# Mutating a nanobody against holo-[acyl-carrier-protein] synthase

The target is holo-[acyl-carrier-protein] synthase from Sulfoacidibacillus.

Target sequence: MVQGVDIVEIARIARLAQRSRFLKRIYTVQELALIEGVNAARRAEILAGRFAAKEAVMKAFGSLLLNFPSNAKRQLAAVDHKARSMGVSFHEIETLSHLSGAPLLRLHGEAEQIARHYKLSRFSVSLSHTREVAIAFVILS

Starting nanobody, numbered sequentially along the chain: QVQLQESGGGLVQAGGSLRLSCAASGSISSFSAMGWYRQAPGKQREFVAISAQSDTKYAGSVKGRFTISRDNAKNTVYLQMNSLEPEDTAVYYCNVMDLNRQYWGQGTQVTVSA

Co-folded model of the target and the binder:
Amino acid sequence: MVQGVDIVEIARIARLAQRSRFLKRIYTVQELALIEGVNAARRAEILAGRFAAKEAVMKAFGSLLLNFPSNAKRQLAAVDHKARSMGVSFHEIETLSHLSGAPLLRLHGEAEQIARHYKLSRFSVSLSHTREVAIAFVILS
Amino acid sequence: QVQLQESGGGLVQAGGSLRLSCAASGSISSFSAMGWYRQAPGKQREFVAISAQSDTKYAGSVKGRFTISRDNAKNTVYLQMNSLEPEDTAVYYCNVMDLNRQYWGQGTQVTVSA
């Protein structure tokens, strides 16, 4: 089991999200569907929460090396080099909504392969915010 | 139920320092986010600082002057406030976000005289 948490300033994401290139690079089509028809404040909250979730998963992957003995760290560094490189894209870490409103975390591509390598098959996310910051809590187990 | 109690406020001259504390009663996870907000008379509440795990964020107006820290064994978050200015005068509120739950303290007054 690994956990990650990330804090994101909502105003920063709101500014970046004015650029369509940023949106296309960071978010999946299904994530962008979540902001259709919502007001500007809610749009910024949704985008910031999903950004925080992507970062929290990246932090959870990074912490896997901290939980192994030094011998295992060397072996994982040889295999894990690809995971610690620029190979994982933010598109591969996707947070959608259940009909109940609960967030649903999905991993694709390289992120999914990393999870499979470490025998992580269950992905949980919790999102919260104030007016100024969004927070994502992730558990991979 | 989690209840938050702020302490450490008071009157200080410009350039001075104060340290705020916020103790949480009850169980919160080590992954919880604990932070500080403030509200001056006649103004909206504004963000000051927040901490979760090793991640910290500060409002631009306090960056470099204020330092947030926490003691997870005591469920307590601290705000070290240095180089205080009259514009820092406000009621300071503690906030905890723990998964999908959010808690607020009742506040502690900080007054910075010129």

The structures and outcomes described here are computed predictions that no measurement has verified.

## Variant 1: I50A

The binder's Ile50, in CDR2, rests against target Ile7. Were the binder to take on I50A, the predicted result would be a large loss of binding. No reliable binding arrangement emerges, probably because alanine is too short to maintain the hydrophobic contact. The starting nanobody remains the working design.

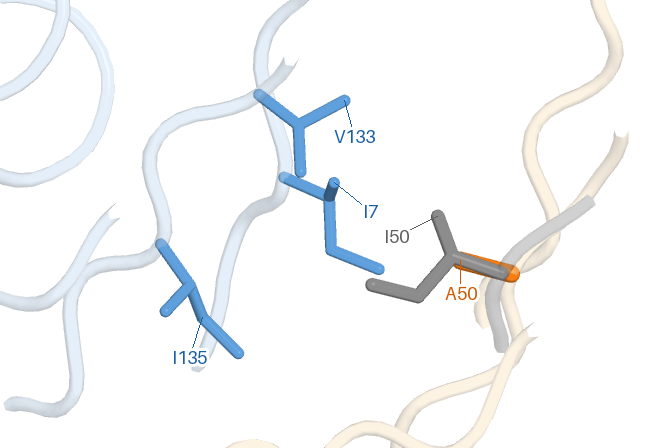
I50A beside target Ile7, Val133 and Ile135, with the old side chain gray, the new one orange and target residues blue. Each close-up shows one of several predicted models, with close polar atoms joined by dashes; some don't hold up in repeat predictions, and the text doesn't count them.

## Variant 2: N95G

The binder's Asn95, in CDR3, only grazes target Thr130. With N95G, the binder is predicted to underperform the working design by a wide margin, and it cannot be placed with confidence. So faint a contact hardly explains the loss; glycine may instead loosen the base of the loop.

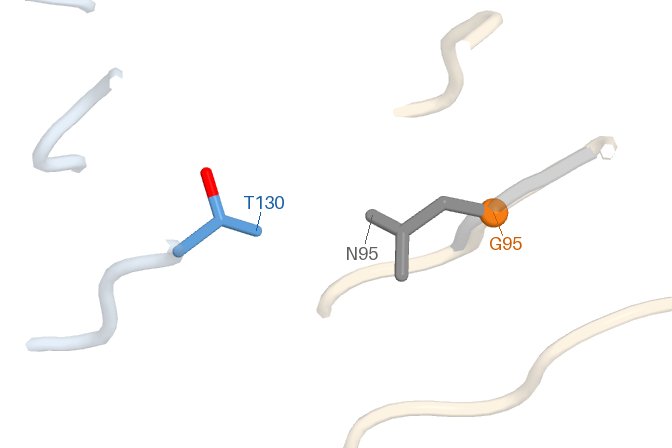
N95G laid onto the earlier design's pose, near target Thr130.

## Variant 3: F31Y/S32Q/Q102K

In the binder's CDR1, Phe31 lies against target Gln3, Gly4 and Val5, and Ser32 brushes target Phe137. In CDR3, Gln102 hydrogen-bonds to the backbone of target His129. Against the target, the F31Y/S32Q/Q102K variant is predicted to perform far better, and it becomes the working design.

Tyr31 keeps only target Gln3, Gln32 has no lasting partner, and Lys102 just reaches target Ser128. The whole binder shifts: its Ala33, Phe47 and Lys57 gain contacts with target Phe137, Thr130 and Glu9, respectively, while its Tyr37 and Arg45 lose hydrogen bonds to target Thr130 and Arg131. The benefit may come from this reseating, but no single mutation can be credited.

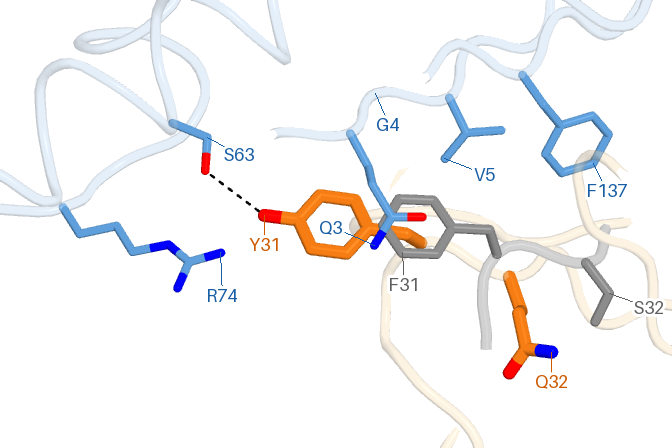
F31Y and S32Q, with target residues including Gln3, Gly4, Val5 and Phe137.

## Variant 4: I50L

The binder's Ile50 now touches both Ile7 and Ile135 of the target. Were the binder to take on I50L, essentially no change in binding would be expected. Leucine keeps the contact with target Ile135 alone, which suggests that an aliphatic side chain of this size suffices despite different branching. The working design keeps isoleucine.

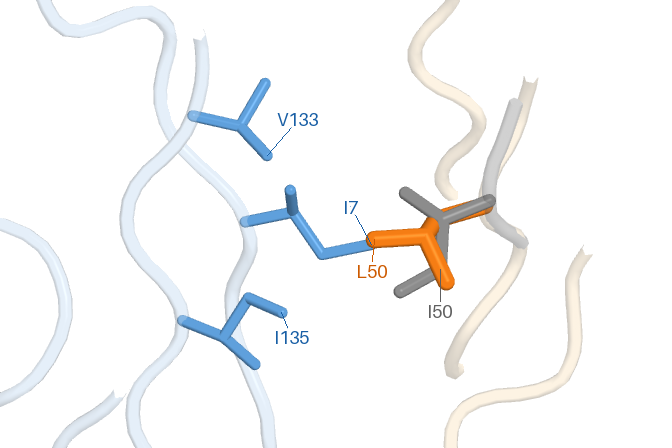
I50L beside target Ile7, Val133 and Ile135.

## Variant 5: S51N

Ser51, in the binder's CDR2, makes only glancing contact with target Ile7. With S51N, the modelled binder underperforms the working design.

Asn51 is just as marginal, but its neighbours change. Binder Gln53 loses its hydrogen bond to the backbone of target Val5, and binder Ala33 and Ala52 part from target Phe137 and Ile7, respectively. New contacts from binder Tyr31 and Asp55 apparently do not compensate. Asparagine may disturb how the loop sits.

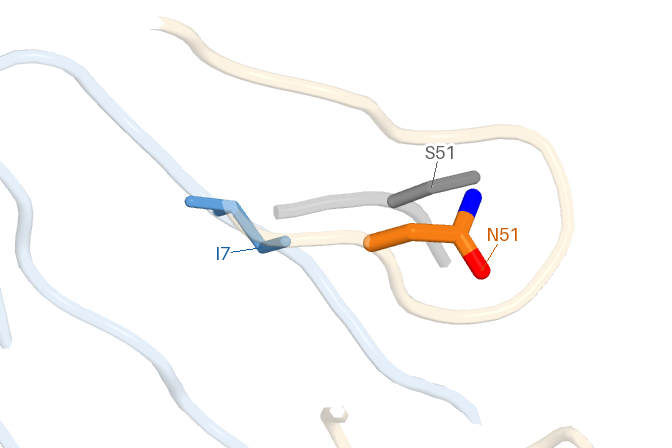
S51N beside target Ile7.

## Variant 6: I50L/S51T/L99A

Binder Ile50 contacts target Ile7 and Ile135, and Ser51 skims that same Ile7. In CDR3, Leu99 spans target Ser124 to Ser126 and Phe137 to Ile139, with a backbone hydrogen bond to Ser126. The I50L/S51T/L99A variant is predicted to perform on par with the working design, which stays unchanged.

Leu50 holds target Ile135, Thr51 stays peripheral, and Ala99 retains the backbone bond and target Phe137. Binder Asp55 and Lys102 gain hydrogen bonds to the target's Ile7 backbone and Ser128, respectively, perhaps offsetting the lost packing.

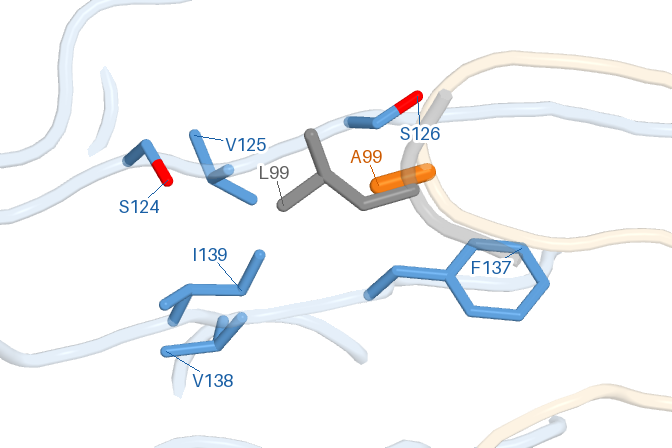
L99A against target Ser124 to Ser126 and Phe137 to Ile139.

## Variant 7: Y31Q/A33M/I50F

Binder Tyr31 meets target Gln3, Ala33 meets target Phe137, and Ile50 sits on target Ile7 and Ile135. Adopting Y31Q/A33M/I50F would bring a large predicted loss of binding. The model finds no dependable complex. Methionine and phenylalanine may overcrowd the hydrophobic patch, although their effects cannot be separated from the removal of the tyrosine ring.

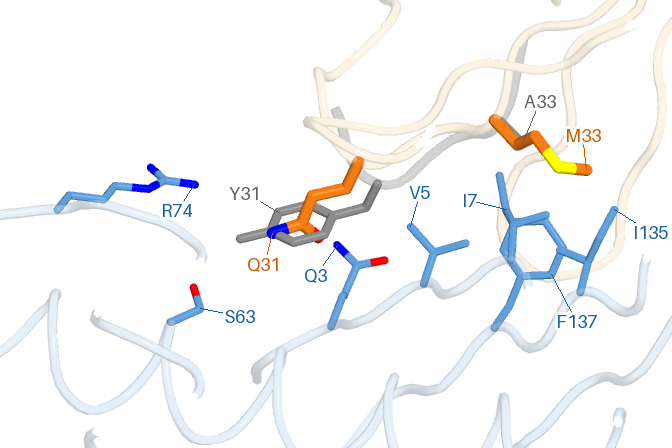
Y31Q and A33M laid onto the earlier design's pose, with target residues including Gln3, Ile135 and Phe137.

## Variant 8: S30A/D55N/D98N

Binder Ser30 and Asp98 lightly touch target Val5 and Phe137, respectively, while binder Asp55 sits near another negative charge, target Asp6. With S30A/D55N/D98N, the binder is computed to underperform the working design.

Asn55 hydrogen-bonds to target Asp6 and the Ile7 backbone, Ala30 has no persistent contact, and Asn98 still grazes target Phe137. Replacing a repulsion with hydrogen bonds looks favorable, so the contacts do not explain the decline.

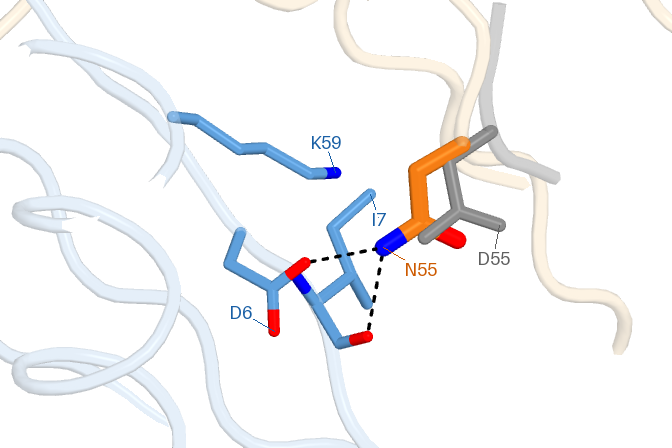
D55N with target Asp6, Ile7 and Lys59.

## Variant 9: Y31D/S51T/Q53S

Binder Tyr31 leans on target Gln3, and Ser51 brushes target Ile7. Binder Gln53 lies against target Val5 and hydrogen-bonds to its backbone. Against the target, the Y31D/S51T/Q53S variant is predicted to perform far worse than the working design.

No convincing placement is found. Since Thr51 is tolerated in variant 6, suspicion falls on the other mutations: aspartate replaces an aromatic surface with a charge, and serine may be too short to reach the target backbone.

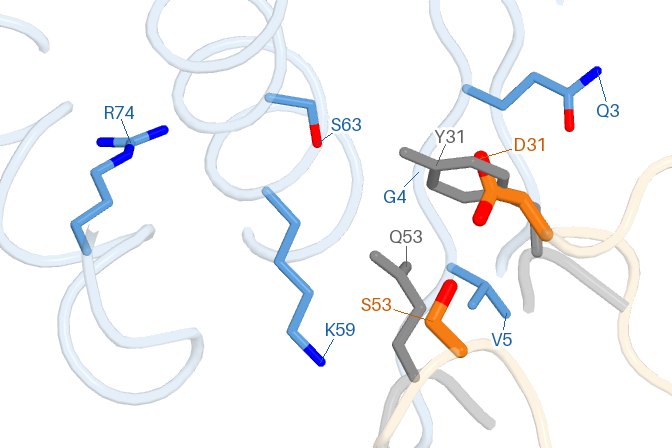
Y31D and Q53S, with target residues including Gln3, Gly4 and Val5.

## Variant 10: S51F/Q53V/L99W

Binder Ser51 borders target Ile7, Gln53 bonds to the backbone of target Val5, and Leu99 covers the target strands around Ser126 and Phe137. Were the binder to take on S51F/Q53V/L99W, binding would be expected to fall sharply.

Its position on the target becomes uncertain. Valine cannot form a side-chain hydrogen bond, and either new aromatic ring may be too bulky, so any of the mutations could contribute.

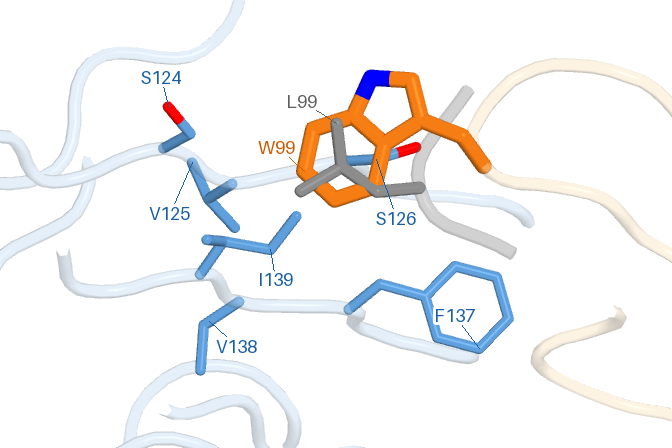
L99W against target Ser124 to Ser126 and Phe137 to Ile139.

## Variant 11: D55P

The binder's Asp55 lies close to the like-charged target Asp6. With D55P, the binder is predicted to fall far short of the working design. It docks differently, with Pro55 against the target's Ser97, His98 and Leu99. Proline removes the charge but also constrains the backbone, which may deform CDR2.

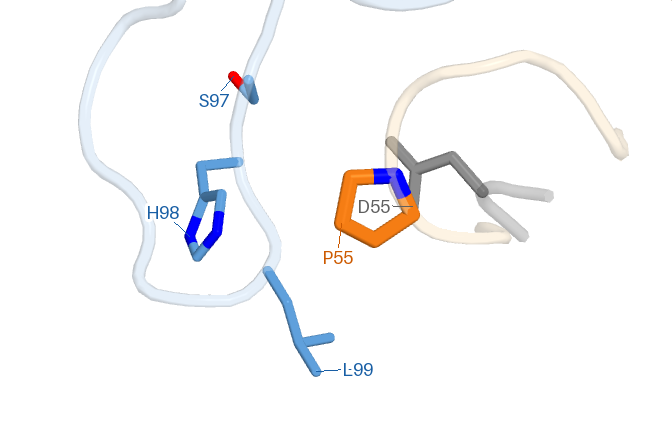
D55P with target Ser97, His98 and Leu99, the old binder laid onto the new pose.

## Variant 12: A33V/D98Y/L99T

Target Phe137 is met firmly by binder Ala33 and faintly by Asp98, and belongs to the patch covered by binder Leu99. The A33V/D98Y/L99T variant is computed to perform about as well as the working design and is not carried forward.

Val33 reaches target Ile135 as well as Phe137. Tyr98 lies against target Gln3 and Phe137, hydrogen-bonding to the former. However, Thr99 only skims its patch, binder Ala52 leaves target Ile7, and binder Lys63 loses a salt bridge to target Glu9. Gains and losses plausibly cancel.

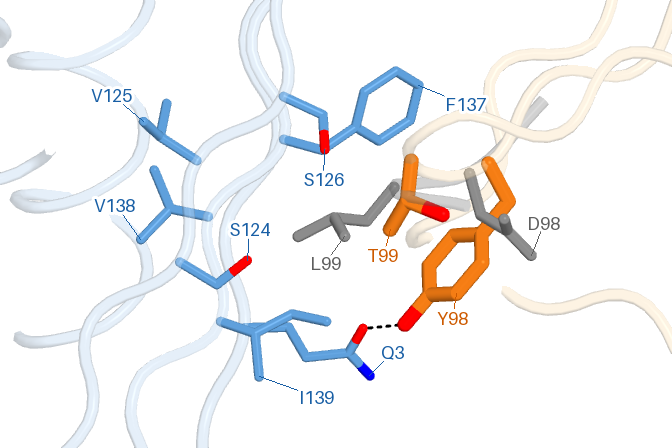
L99T and D98Y, with target residues including Gln3, Ser126, Phe137 and Ile139.

## Variant 13: L99H

Binder Leu99 covers a target surface that mixes polar Ser124 and Ser126 with hydrophobic Phe137 and Ile139. Were the binder to take on L99H, the predicted result would be an improvement in binding. This variant becomes the working design.

His99 preserves most of the packing and the backbone bond to target Ser126, and adds a hydrogen bond to target Ser124. A ring that can both pack and hydrogen-bond probably suits this mixed surface better than leucine does.

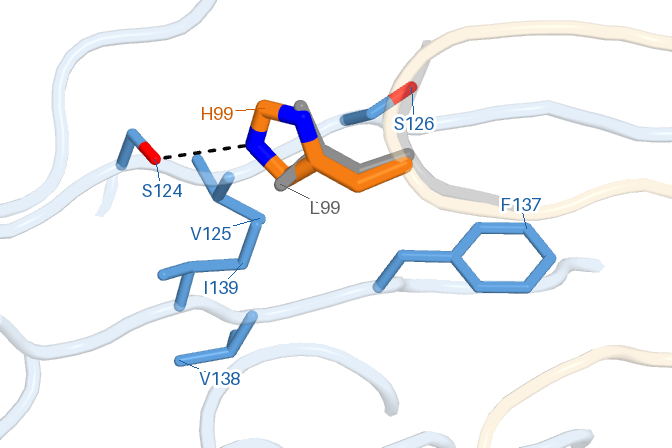
L99H against target Ser124 to Ser126 and Phe137 to Ile139.

## Variant 14: K57Y/Y58F/D98L

Binder Lys57 extends across target Ile7, Glu9 and Val133. Its neighbour Tyr58 has no regular partner, and binder Asp98 grazes target Phe137. With K57Y/Y58F/D98L, the modelled binder greatly underperforms the working design.

Tyr57 retains only target Ile7, and neither Phe58 nor Leu98 makes a lasting contact. Binder Gln53 and His99 lose their hydrogen bonds to target Val5 and Ser124, respectively, and the salt bridge from binder Lys63 to target Glu9 breaks. A flexible, positive lysine may fit better beside that glutamate, though its role is not isolated.

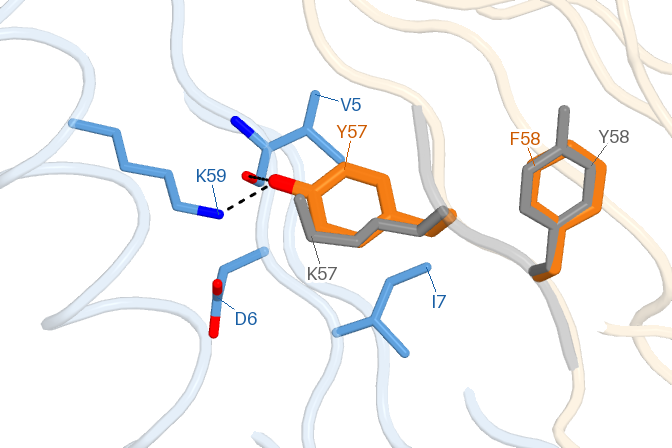
K57Y and Y58F with target Val5, Asp6, Ile7 and Lys59, the old binder laid onto the new pose.

## Variant 15: Y31F/I50R/A52S

Binder Tyr31 contacts target Gln3, Ile50 contacts target Ile7 and Ile135, and Ala52 contacts target Val5. The Y31F/I50R/A52S variant is predicted to perform far worse than the working design, yielding no trustworthy arrangement. Because the starting nanobody docks with Phe31, the likelier cause is polarity against hydrophobic residues, especially the charge of arginine.

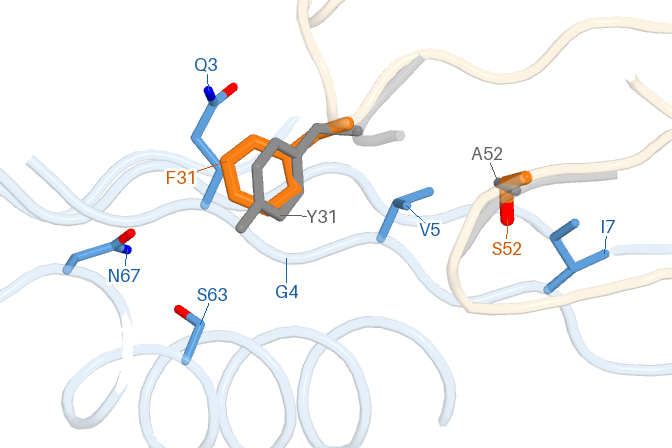
Y31F and A52S laid onto the earlier design's pose, with target residues including Gln3, Val5 and Ile7.

## Variant 16: A52F/H99F/K102T

Binder Ala52 sits against target Val5, His99 hydrogen-bonds to target Ser124 and Ser126, and Lys102 just reaches target Ser128. Taking on A52F/H99F/K102T would cause a large predicted loss of binding.

The model settles on no clear complex. Phenylalanine may not fit the space that alanine occupies, and at position 99 it cannot reproduce the side-chain hydrogen bond of histidine. The share of each mutation is unknown.

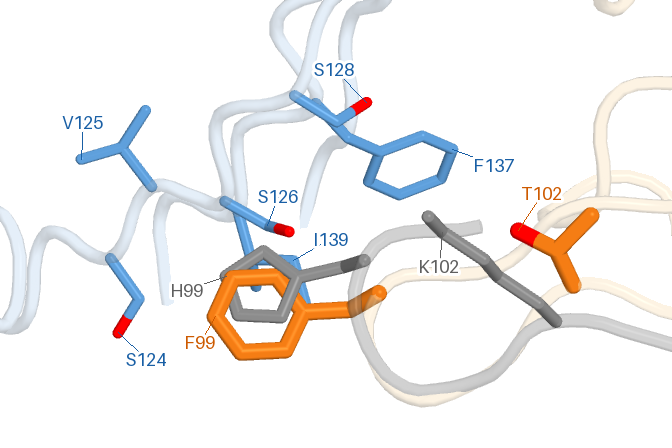
H99F and K102T, with target residues including Ser124, Ser126, Ser128 and Phe137.

## The resulting design

The best design overall is variant 13, which carries F31Y/S32Q/L99H/Q102K relative to the start. It is predicted to bind far better than the starting nanobody, and its interface is modelled with confidence.

Final sequence: QVQLQESGGGLVQAGGSLRLSCAASGSISSYQAMGWYRQAPGKQREFVAISAQSDTKYAGSVKGRFTISRDNAKNTVYLQMNSLEPEDTAVYYCNVMDHNRKYWGQGTQVTVSA

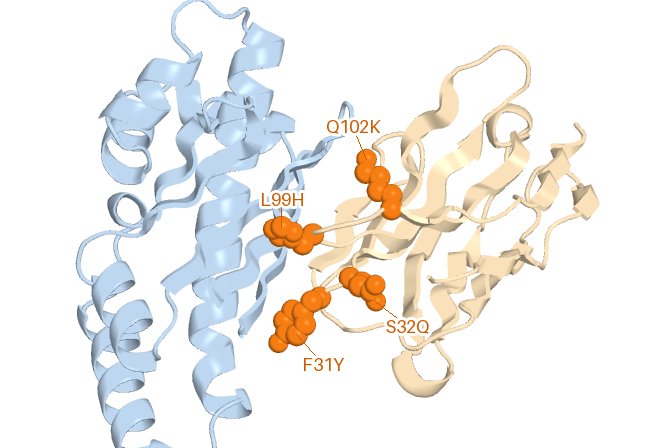
The whole final complex, with the target pale blue, the binder pale orange and side chains that differ from the start as orange spheres.

## What the target wants from a binder

The predictions favor compact nonpolar side chains over the target's strand residues Val5, Ile7, Ile135 and Phe137. Binder Ala33, Ile50, Ala52 and Met97 supply this cover. Position 50 accepts isoleucine or leucine, whereas alanine appears too small.

Around that center, they favor side chains that combine packing with polarity. The clearest case is binder His99, bonding to target Ser124. Less directly supported are binder Gln53 at the backbone of target Val5, and binder Lys57 and Lys63 beside target Glu9. Binder Tyr31, Gln32 and Lys102 are favored as a set, while framework Phe47 and Gly60 engage the target around Thr130 and Glu132.

The predictions argue against glycine at binder position 95, proline at 55 and asparagine at 51. Combined mutations also warn against aromatic bulk at 50 to 52, charge at 50 and shorter side chains at 53. A new hydrogen bond alone is no assurance of a predicted gain, and seems most useful when the surrounding contacts survive.